# Substitutions in a minibinder against an Echinicola TOBE domain protein

The target is a TOBE domain-containing protein from Echinicola, possibly a single domain of it. Its site is mostly strands and loops, with hydrophobic patches set among charged side chains. A 63-residue minibinder meets it mainly through its second and third helices.

Target sequence: MNQVEGQISGIQSSDHMSLVFLDLGNGIEFQSILLDTQESAHYLQKGNRVNILFKETELVLSKEKEINISLENQILASITEIKKGEILTRIRLKTVIGDLVALISTTSSNNMSLKVKEPILAMVKFNEVILSPL

Starting binder: SLKELFEKYVKEYAFFDAIDYQEYAIENGLNEEEKIQFLKMVIEYYKKEEEIIDEELDEEDEQ

Here is the predicted structure of the unmutated complex.
């Protein structure tokens, strides 16, 4: 699990669902969708700090530094390690908010010609981001 | 028990997104404290799964 800490910067709720906006520092904003509201989960309050988690398999990589795509959570990274297996390849990333890991298919890693020290855009969809109270 | 519910969840949802555990928790009437405990089990399960993958990748180099 990738894990970082952030601050709730906004909450938009409808019925039993909330879109939670997260300030990760360094000008980086993430968002997550929860099936909770401030009434059903008391930690959901603007200003509160939370753990932000997402699976290594849900981190999407692109060589384009900017891309118009519906992956809401984006961060620029630098590749620090590439570990190729037969099916899966592990990519270690350095970012301004900490180190991240992506697990992608080895086919994708080969087709993208990924290299250590290469700049890359890392992305994760809003519905793959987990929030956990501190 | 929450442990039995979690084991049933993992068995029924082989590959799931970050919303699936929340839907399952609601369907089974978990309260706020139970949802947080269930979430910790989900997080620990994913961490263990990724550790197994990491170990397998590292072992391939040693062979």
């Amino acid at each position: 699990m990738n894990q970082v800490e952030g601050q709730i910067s906004g909450i938009q709720s409808s019925d039993h669902m909330s879109l939670v906006f997260l300030d990760l520092g360094n000008g980086i904003e993430f968002q997550s969708i929860l099936l909770d509201t401030q009434e059903s989960a008391h930690y959901l309050q603007k200003g509160n700090r939370v753990n932000i988690l997402f699976k290594e398999t849900e981190l999407v990589l692109s060589k384009e530094k900017e891309i118009n795509i519906s992956l809401e959570n984006q961060i620029l990274a630098s590749i620090t390690e590439i570990k190729k297996g037969e099916i899966l390849t592990r990519i270690r990333l350095k970012t301004v908010i900490g180190d991240l890991v992506a697990l992608i298919s080895t086919t994708s890693s080969n087709n993208m010609s990924l290299k250590v020290k290469e700049p890359i855009l890392a992305m994760v969809k809003f519905n793959e981001v987990i929030l956990s109270p501190l | 028990s929450l442990k039995e519910l979690f084991e049933k969840y993992v068995k029924e949802y082989a590959f799931f997104d970050a919303i699936d555990y929340q839907e399952y928790a609601i369907e089974n009437g978990l309260n706020e404290e139970e949802k947080i405990q269930f979430l910790k089990m989900v997080i620990e399960y994913y961490k263990k799964e990724e550790e197994i993958i990491d170990e397998e990748l590292d072992e391939e180099d040693e062979q």

Every structure and change in binding here comes from a computational model, and none is measured. Each step makes substitutions in the parent sequence, meaning the best binder so far.

## Step 1. E32F and L57A

Binder Glu32 rests on target Ala41 and His42, hydrogen bonding to the histidine's side chain and backbone, while binder Leu57 touches target Lys83. Predicted affinity decreases. The new Phe32 lies against target Ala41 and Tyr43 without those bonds, and Ala57 hardly reaches Lys83. Either loss could be responsible, and the starting binder remains the parent sequence.

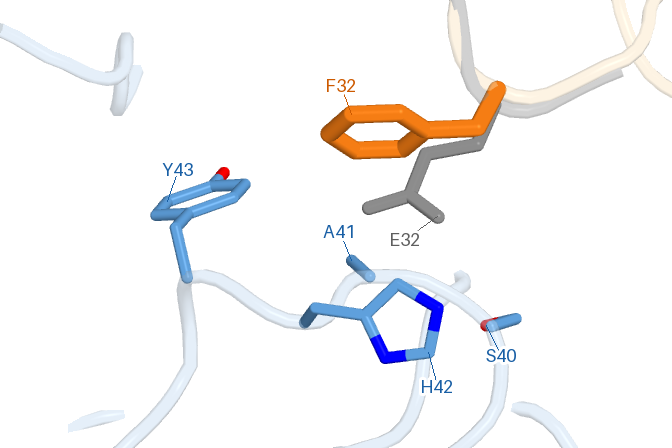
E32F beside target Ala41, His42 and Tyr43, with the old side chain gray, the new one orange and target residues blue. Only one of the repeated predictions is pictured each time, with dashes for its possible hydrogen bonds; some don't hold up in repeat predictions, and the text doesn't count them.

## Step 2. E50N and L57Y

Binder Glu50 hydrogen bonds to the backbones of target Met1 and Glu56, and Leu57 leans on target Lys83. Computed binding goes down. Tyr57 reaches target Gly85 and Leu88, bonding to the leucine's backbone, but Asn50 makes little contact. The shorter side chain probably cannot reach glutamate's partners.

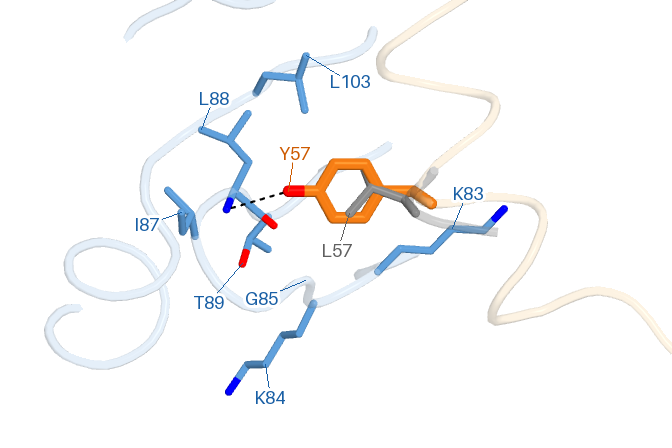
L57Y near target Lys83, Gly85 and Leu88.

## Step 3. E32H and I43A

This step replaces Glu32, the partner of target His42, and Ile43, which covers target Leu53. Predicted affinity falls sharply. His32 touches target Ala41 and Tyr43 without hydrogen bonding, and Ala43 trades Leu53 for target Met1. Removing a polar anchor and a hydrophobic contact together may explain the size of the drop.

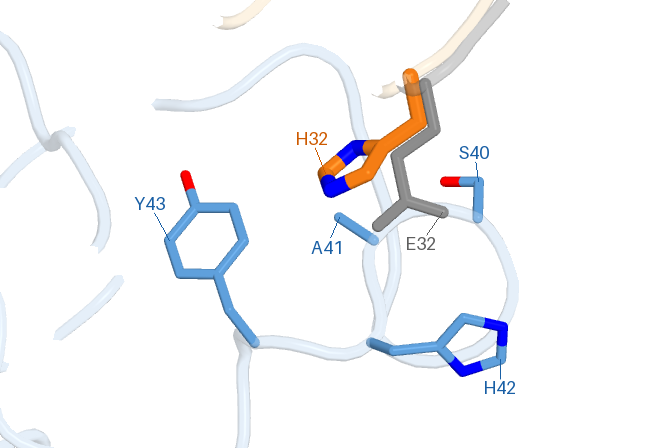
E32H beside target Ala41, His42 and Tyr43.

## Step 4. Y46A and D54H

Binder Tyr46 lies on target Met1 and Lys55. Binder Asp54 forms a salt bridge with target Arg90 but sits near the like-charged Glu56. Predicted affinity increases, and this variant becomes the parent sequence.

Ala46 still touches Met1, while His54 hydrogen bonds to Glu56 and rests against Arg90. Binder Leu57 slips off target Lys83. Less charge repulsion or less bulk at position 46 could be helping, and the step does not separate them.

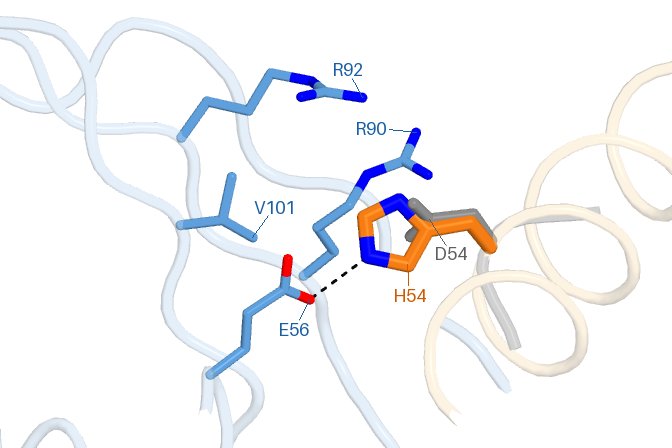
D54H with target Glu56 and Arg90.

## Step 5. H54D and L57I

His54, bonded to target Glu56, reverts to aspartate, and Leu57, now only grazing the target, becomes isoleucine. Computed binding is about level, so the parent sequence stays. Asp54 restores both the salt bridge and the repulsion, and Ile57 settles on target Lys83 and Leu88. Either histidine matters little or isoleucine compensates for its loss.

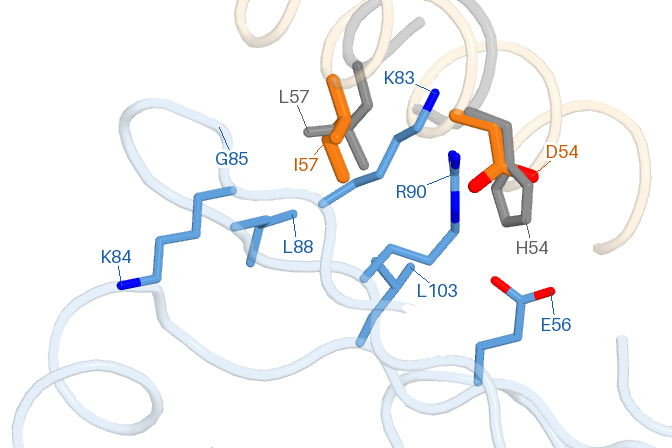
H54D and L57I among target Glu56, Lys83, Leu88 and Arg90.

## Step 6. Q22T and D58W

Binder Gln22 lies against target Leu35 and hydrogen bonds to its backbone, while Asp58 pairs with target Arg90. These substitutions are predicted to diminish binding greatly. Thr22 keeps the backbone bond, and Trp58 covers target Lys83 and Arg90 without a salt bridge. The missing charge may be costly, as may a shifted fit, since binder Phe16, Ala18 and Ala46 also lose contacts.

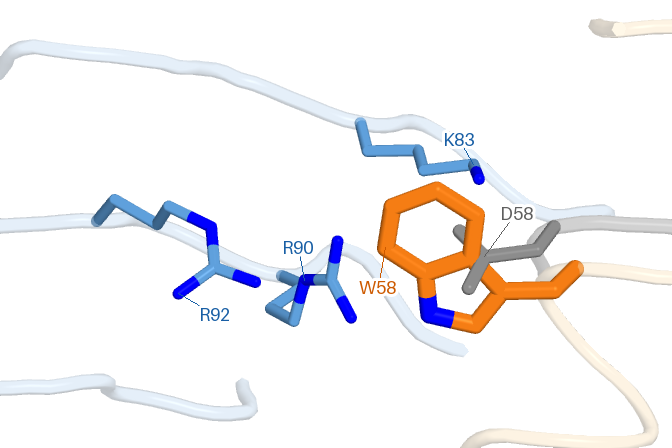
D58W near target Lys83, Arg90 and Arg92.

## Step 7. D17G and L57I

Binder Asp17 sits near the like charge of target Glu128, and Leu57 skims the target around Lys83. Predicted affinity hardly moves, and neither substitution is kept. Gly17 removes the repulsion and Ile57 again meets Lys83 and Leu88, but binder Ile19 leaves target Ile33. Small gains and losses may cancel.

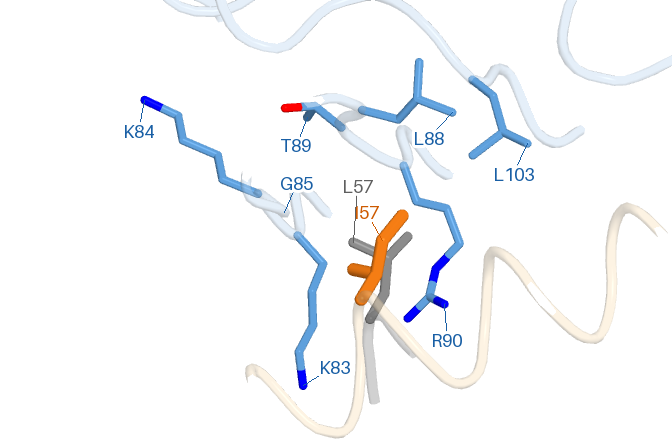
L57I facing target Lys83 and Leu88.

## Step 8. Q22V and L57D

The residues replaced are Gln22, bonded to the backbone of target Leu35, and Leu57, loosely placed near target Leu88. Computed binding goes down steeply. The model cannot place this binder reliably, so no new contacts can be described. Valine's side chain cannot hydrogen bond, and both new residues favor helices less than the old ones, which may contribute.

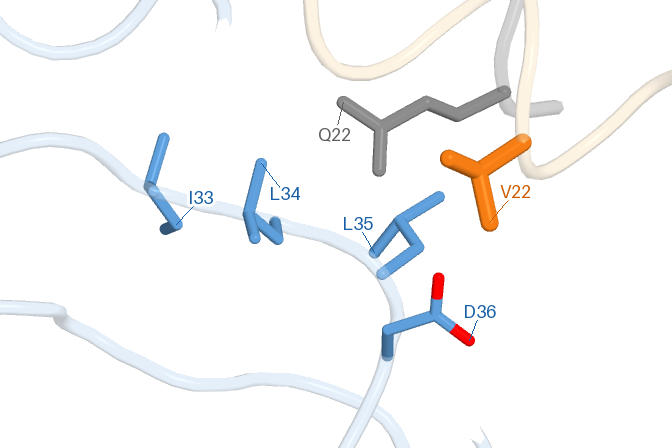
Q22V with target Ile33, Leu34 and Leu35.

## Step 9. Q22N and E23Y

Binder Gln22 and Glu23 both rest on target Leu35, with glutamine also bonding to its backbone. A large decrease in predicted affinity follows. Asn22 and Tyr23 preserve all of these interactions, so the contacts do not explain the result.

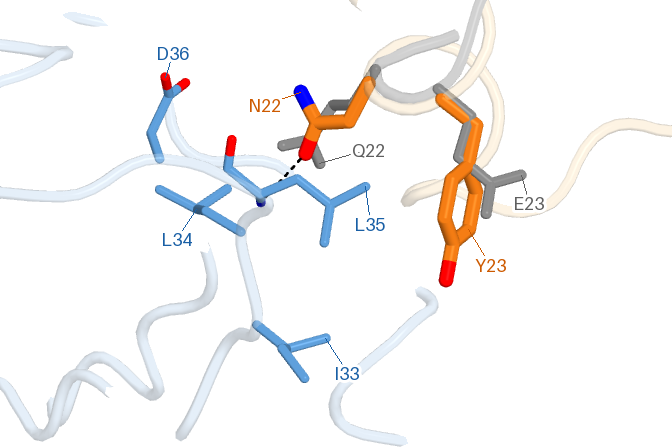
Q22N and E23Y around target Leu35.

## Step 10. E50Y and D58N

Binder Glu50 holds the backbones of target Met1 and Glu56, and Asp58 bridges to target Arg90. Predicted affinity falls. Tyr50 spreads over target Met1, Lys55, Glu56, Thr57 and Leu103, bonding to Thr57, while Asn58 hydrogen bonds to Arg90. Broader contact apparently does not repay the lost backbone bonds and charge pair.

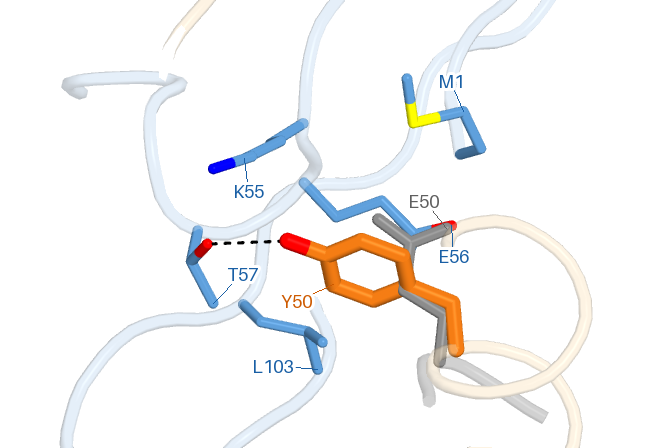
E50Y among target Met1, Glu56, Thr57 and Leu103.

## Step 11. F16L and E50L

The backbone of binder Phe16 bonds to target Lys55, and Glu50 bonds to target Met1 and Glu56. With leucine at both positions, computed binding goes down. Leu16 scarcely meets Lys55, and Leu50 touches Met1, Lys55 and Glu56 without hydrogen bonds. As in steps 2 and 10, losing glutamate's bonds is a plausible cause.

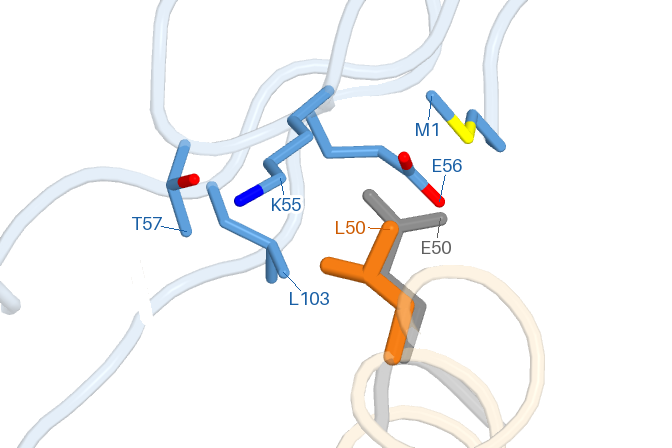
E50L beside target Met1, Lys55 and Glu56.

## Step 12. E23L and L57I

Binder Glu23 contacts target Leu35, while Leu57 only brushes the target. The pair is predicted to diminish binding. Leu23 stays on Leu35 and Ile57 gains target Lys83 and Leu88, so the contacts offer no clear cause. L57I appears in two earlier neutral steps, which casts suspicion on E23L.

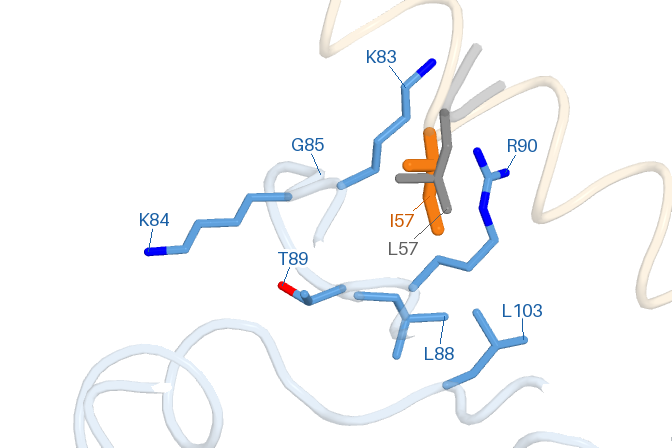
L57I near target Lys83, Gly85 and Leu88.

## Step 13. F16E and Q22L

Binder Phe16 bonds through its backbone to target Lys55, and Gln22 bonds to the backbone of target Leu35. Predicted affinity decreases markedly. Glu16 makes little contact, and Leu22 lies on target Leu34 and Leu35 with no hydrogen bond. The lost bonds may matter, although the Thr22 and Asn22 variants keep the Leu35 bond and also fare poorly. Glutamine's particular reach may count.

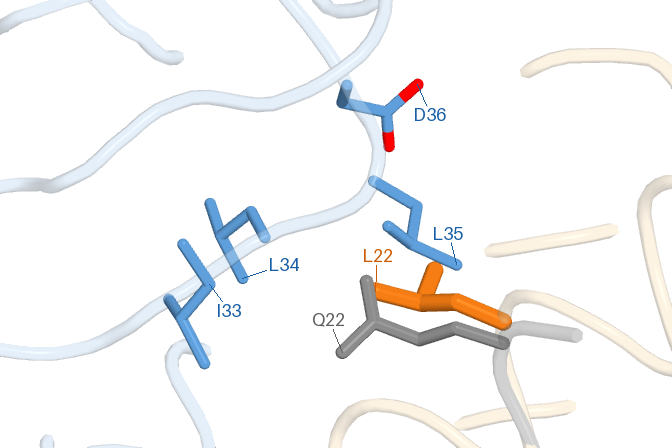
Q22L against target Leu34 and Leu35.

## Step 14. D17N and E23L

Binder Asp17 neighbors target Glu128, and Glu23 leans on target Leu35. Computed binding goes down by a wide margin. Asn17 relieves the like-charge pairing and Leu23 keeps its contact, leaving the drop unexplained. Every variant lacking Glu23 has fallen behind, hinting at a role beyond touching Leu35.

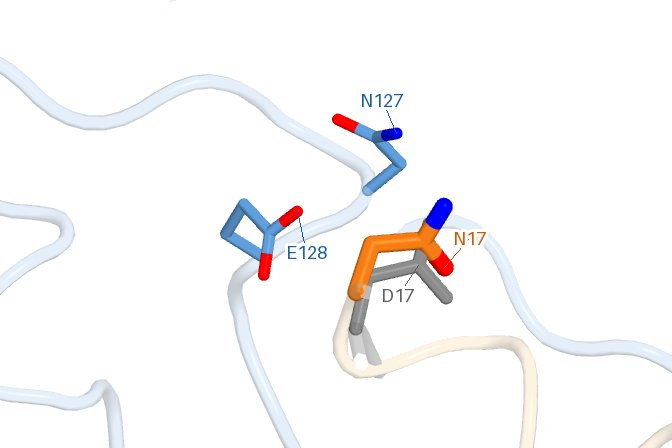
D17N near target Asn127 and Glu128.

## Step 15. E32M and L39W

Binder Glu32 bonds to target His42, and Leu39 sits on target Ile130 and Ser132. Predicted affinity falls. Met32 retains only target Ala41, and Trp39 merely grazes target Tyr43 and Leu131. The His42 bonds are probably missed again, and tryptophan may be too large for leucine's place.

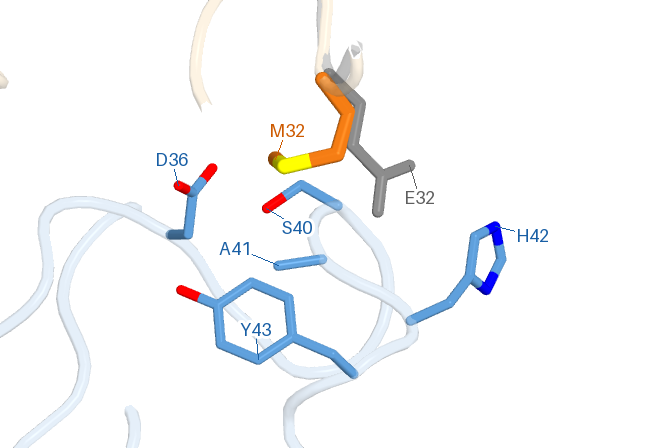
E32M beside target Ala41 and His42.

## Step 16. F16K and L39N

This step changes Phe16, whose backbone bonds to target Lys55, and Leu39, which touches target Ile130 and Ser132. Predicted affinity is essentially unchanged, and the parent sequence from step 4 stands. Lys16 loses the bond, but Asn39 gains one to the backbone of target Leu131, and binder Ile43 now covers Ile130. These effects may offset each other.

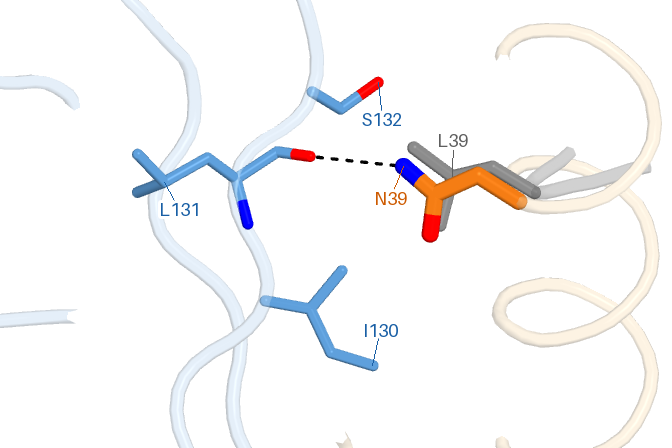
L39N along target Ile130, Leu131 and Ser132.

## Step 17. A18P and L39N

Binder Ala18 touches target Glu128 and shares a backbone hydrogen bond with target Asn127, while Leu39 rests on target Ile130 and Ser132. The substitutions are predicted to boost binding, and both enter the parent sequence.

Pro18 lies against Glu128 and Ile130, Asn39 bonds to the backbone of target Leu131, and binder Ile43 reaches Ile130. Proline gives up the Asn127 bond, but its ring adds nonpolar contact and may steady the start of the second helix. Step 16 points toward proline as the helpful change, though F16K could mask a benefit from Asn39 there.

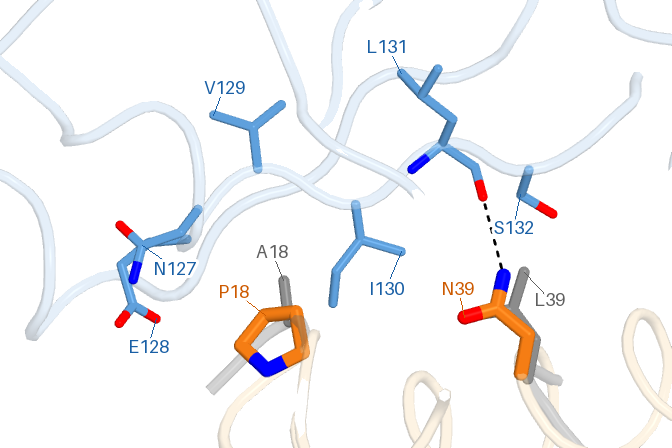
A18P and L39N with target Glu128, Ile130 and Leu131.

## Step 18. P18Q and E60Q

Binder Pro18 sits on target Glu128 and Ile130, whereas Glu60 hardly reaches target Lys84 to Glu86. Computed binding goes down. Gln18 keeps proline's partners and adds target Asn127, and Gln60 bonds to the Lys84 backbone, but binder Tyr21 leaves Ile130. Losing that contact or proline's rigidity may outweigh the additions.

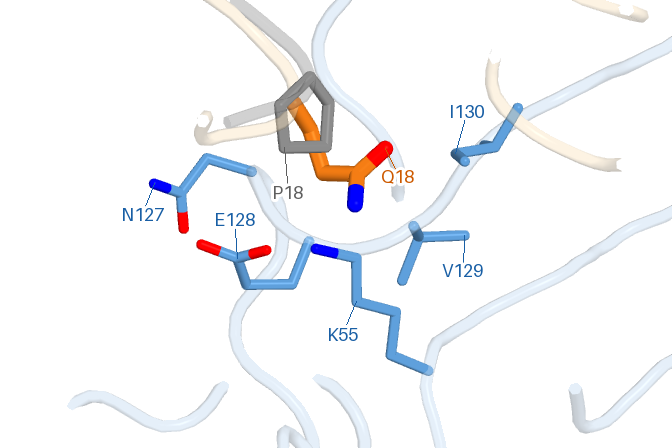
P18Q beside target Asn127, Glu128 and Ile130.

## Step 19. I19M and L57V

Binder Ile19 rests on target Leu35, and Leu57 remains at the fringe near target Lys83. Predicted affinity holds about steady, so neither substitution is carried forward. Met19 keeps the Leu35 contact, and Val57 meets target Lys83 and Leu88. As with isoleucine, closer contact at position 57 seems to add little.

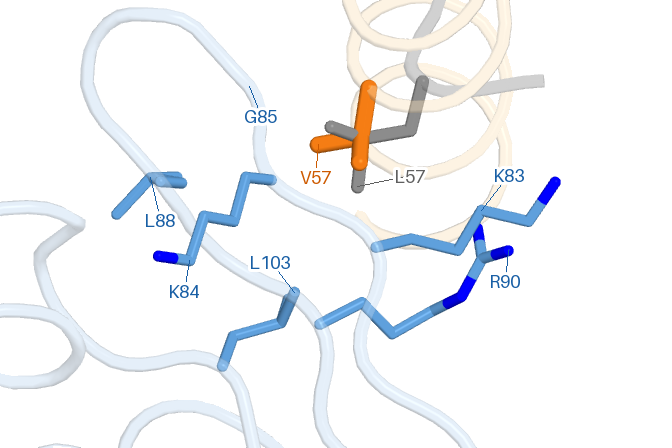
L57V facing target Lys83 and Leu88.

## The best design and what the predictions favor

The best design comes from step 17 and carries A18P, L39N, Y46A and D54H. Its predicted affinity is higher than that of the starting binder, and its interface is modelled with confidence.

Final binder: SLKELFEKYVKEYAFFDPIDYQEYAIENGLNEEEKIQFNKMVIEYAKKEEEIIHEELDEEDEQ

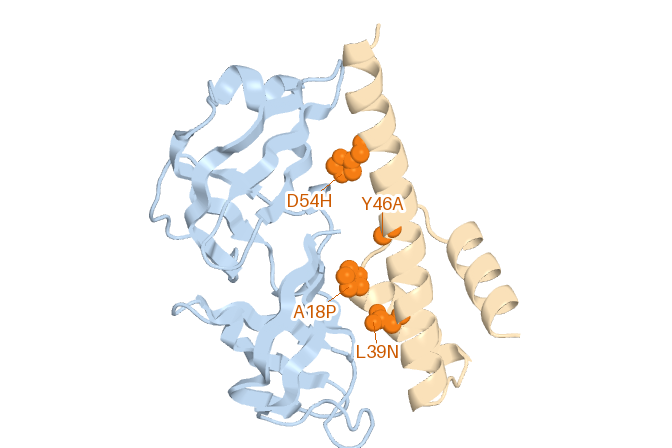
The final complex, with the target pale blue, the binder pale orange and the substituted side chains as orange spheres.

The predictions favor a binder that hydrogen bonds to the target's exposed backbone: Gln22 to target Leu35, Glu32 to His42, Asn39 to Leu131, and Glu50 to Met1 and Glu56. Nonpolar side chains surround these bonds. Binder Ile19 and Ile26 cover target Leu35, binder Pro18, Tyr21 and Ile43 gather on target Ile130, and binder Ile53 meets target Leu88 and Leu103. The favored design also keeps Glu23, pairs Asp58 with target Arg90, and combines a small residue at position 46 with histidine at 54, where aspartate also appears tolerable.

Because the substitutions come in pairs, each single-position preference is an inference. The predictions argue most strongly against replacing binder Gln22, even with another polar residue, and consistently against replacing Glu23, Glu32 or Glu50. Every variant that introduces phenylalanine, tyrosine or tryptophan loses predicted affinity, and neither neutralizing Asp17 nor tightening contact at position 57 brings a visible gain. Overall, the predictions favor keeping well-placed hydrogen bonds over exchanging them for hydrophobic bulk.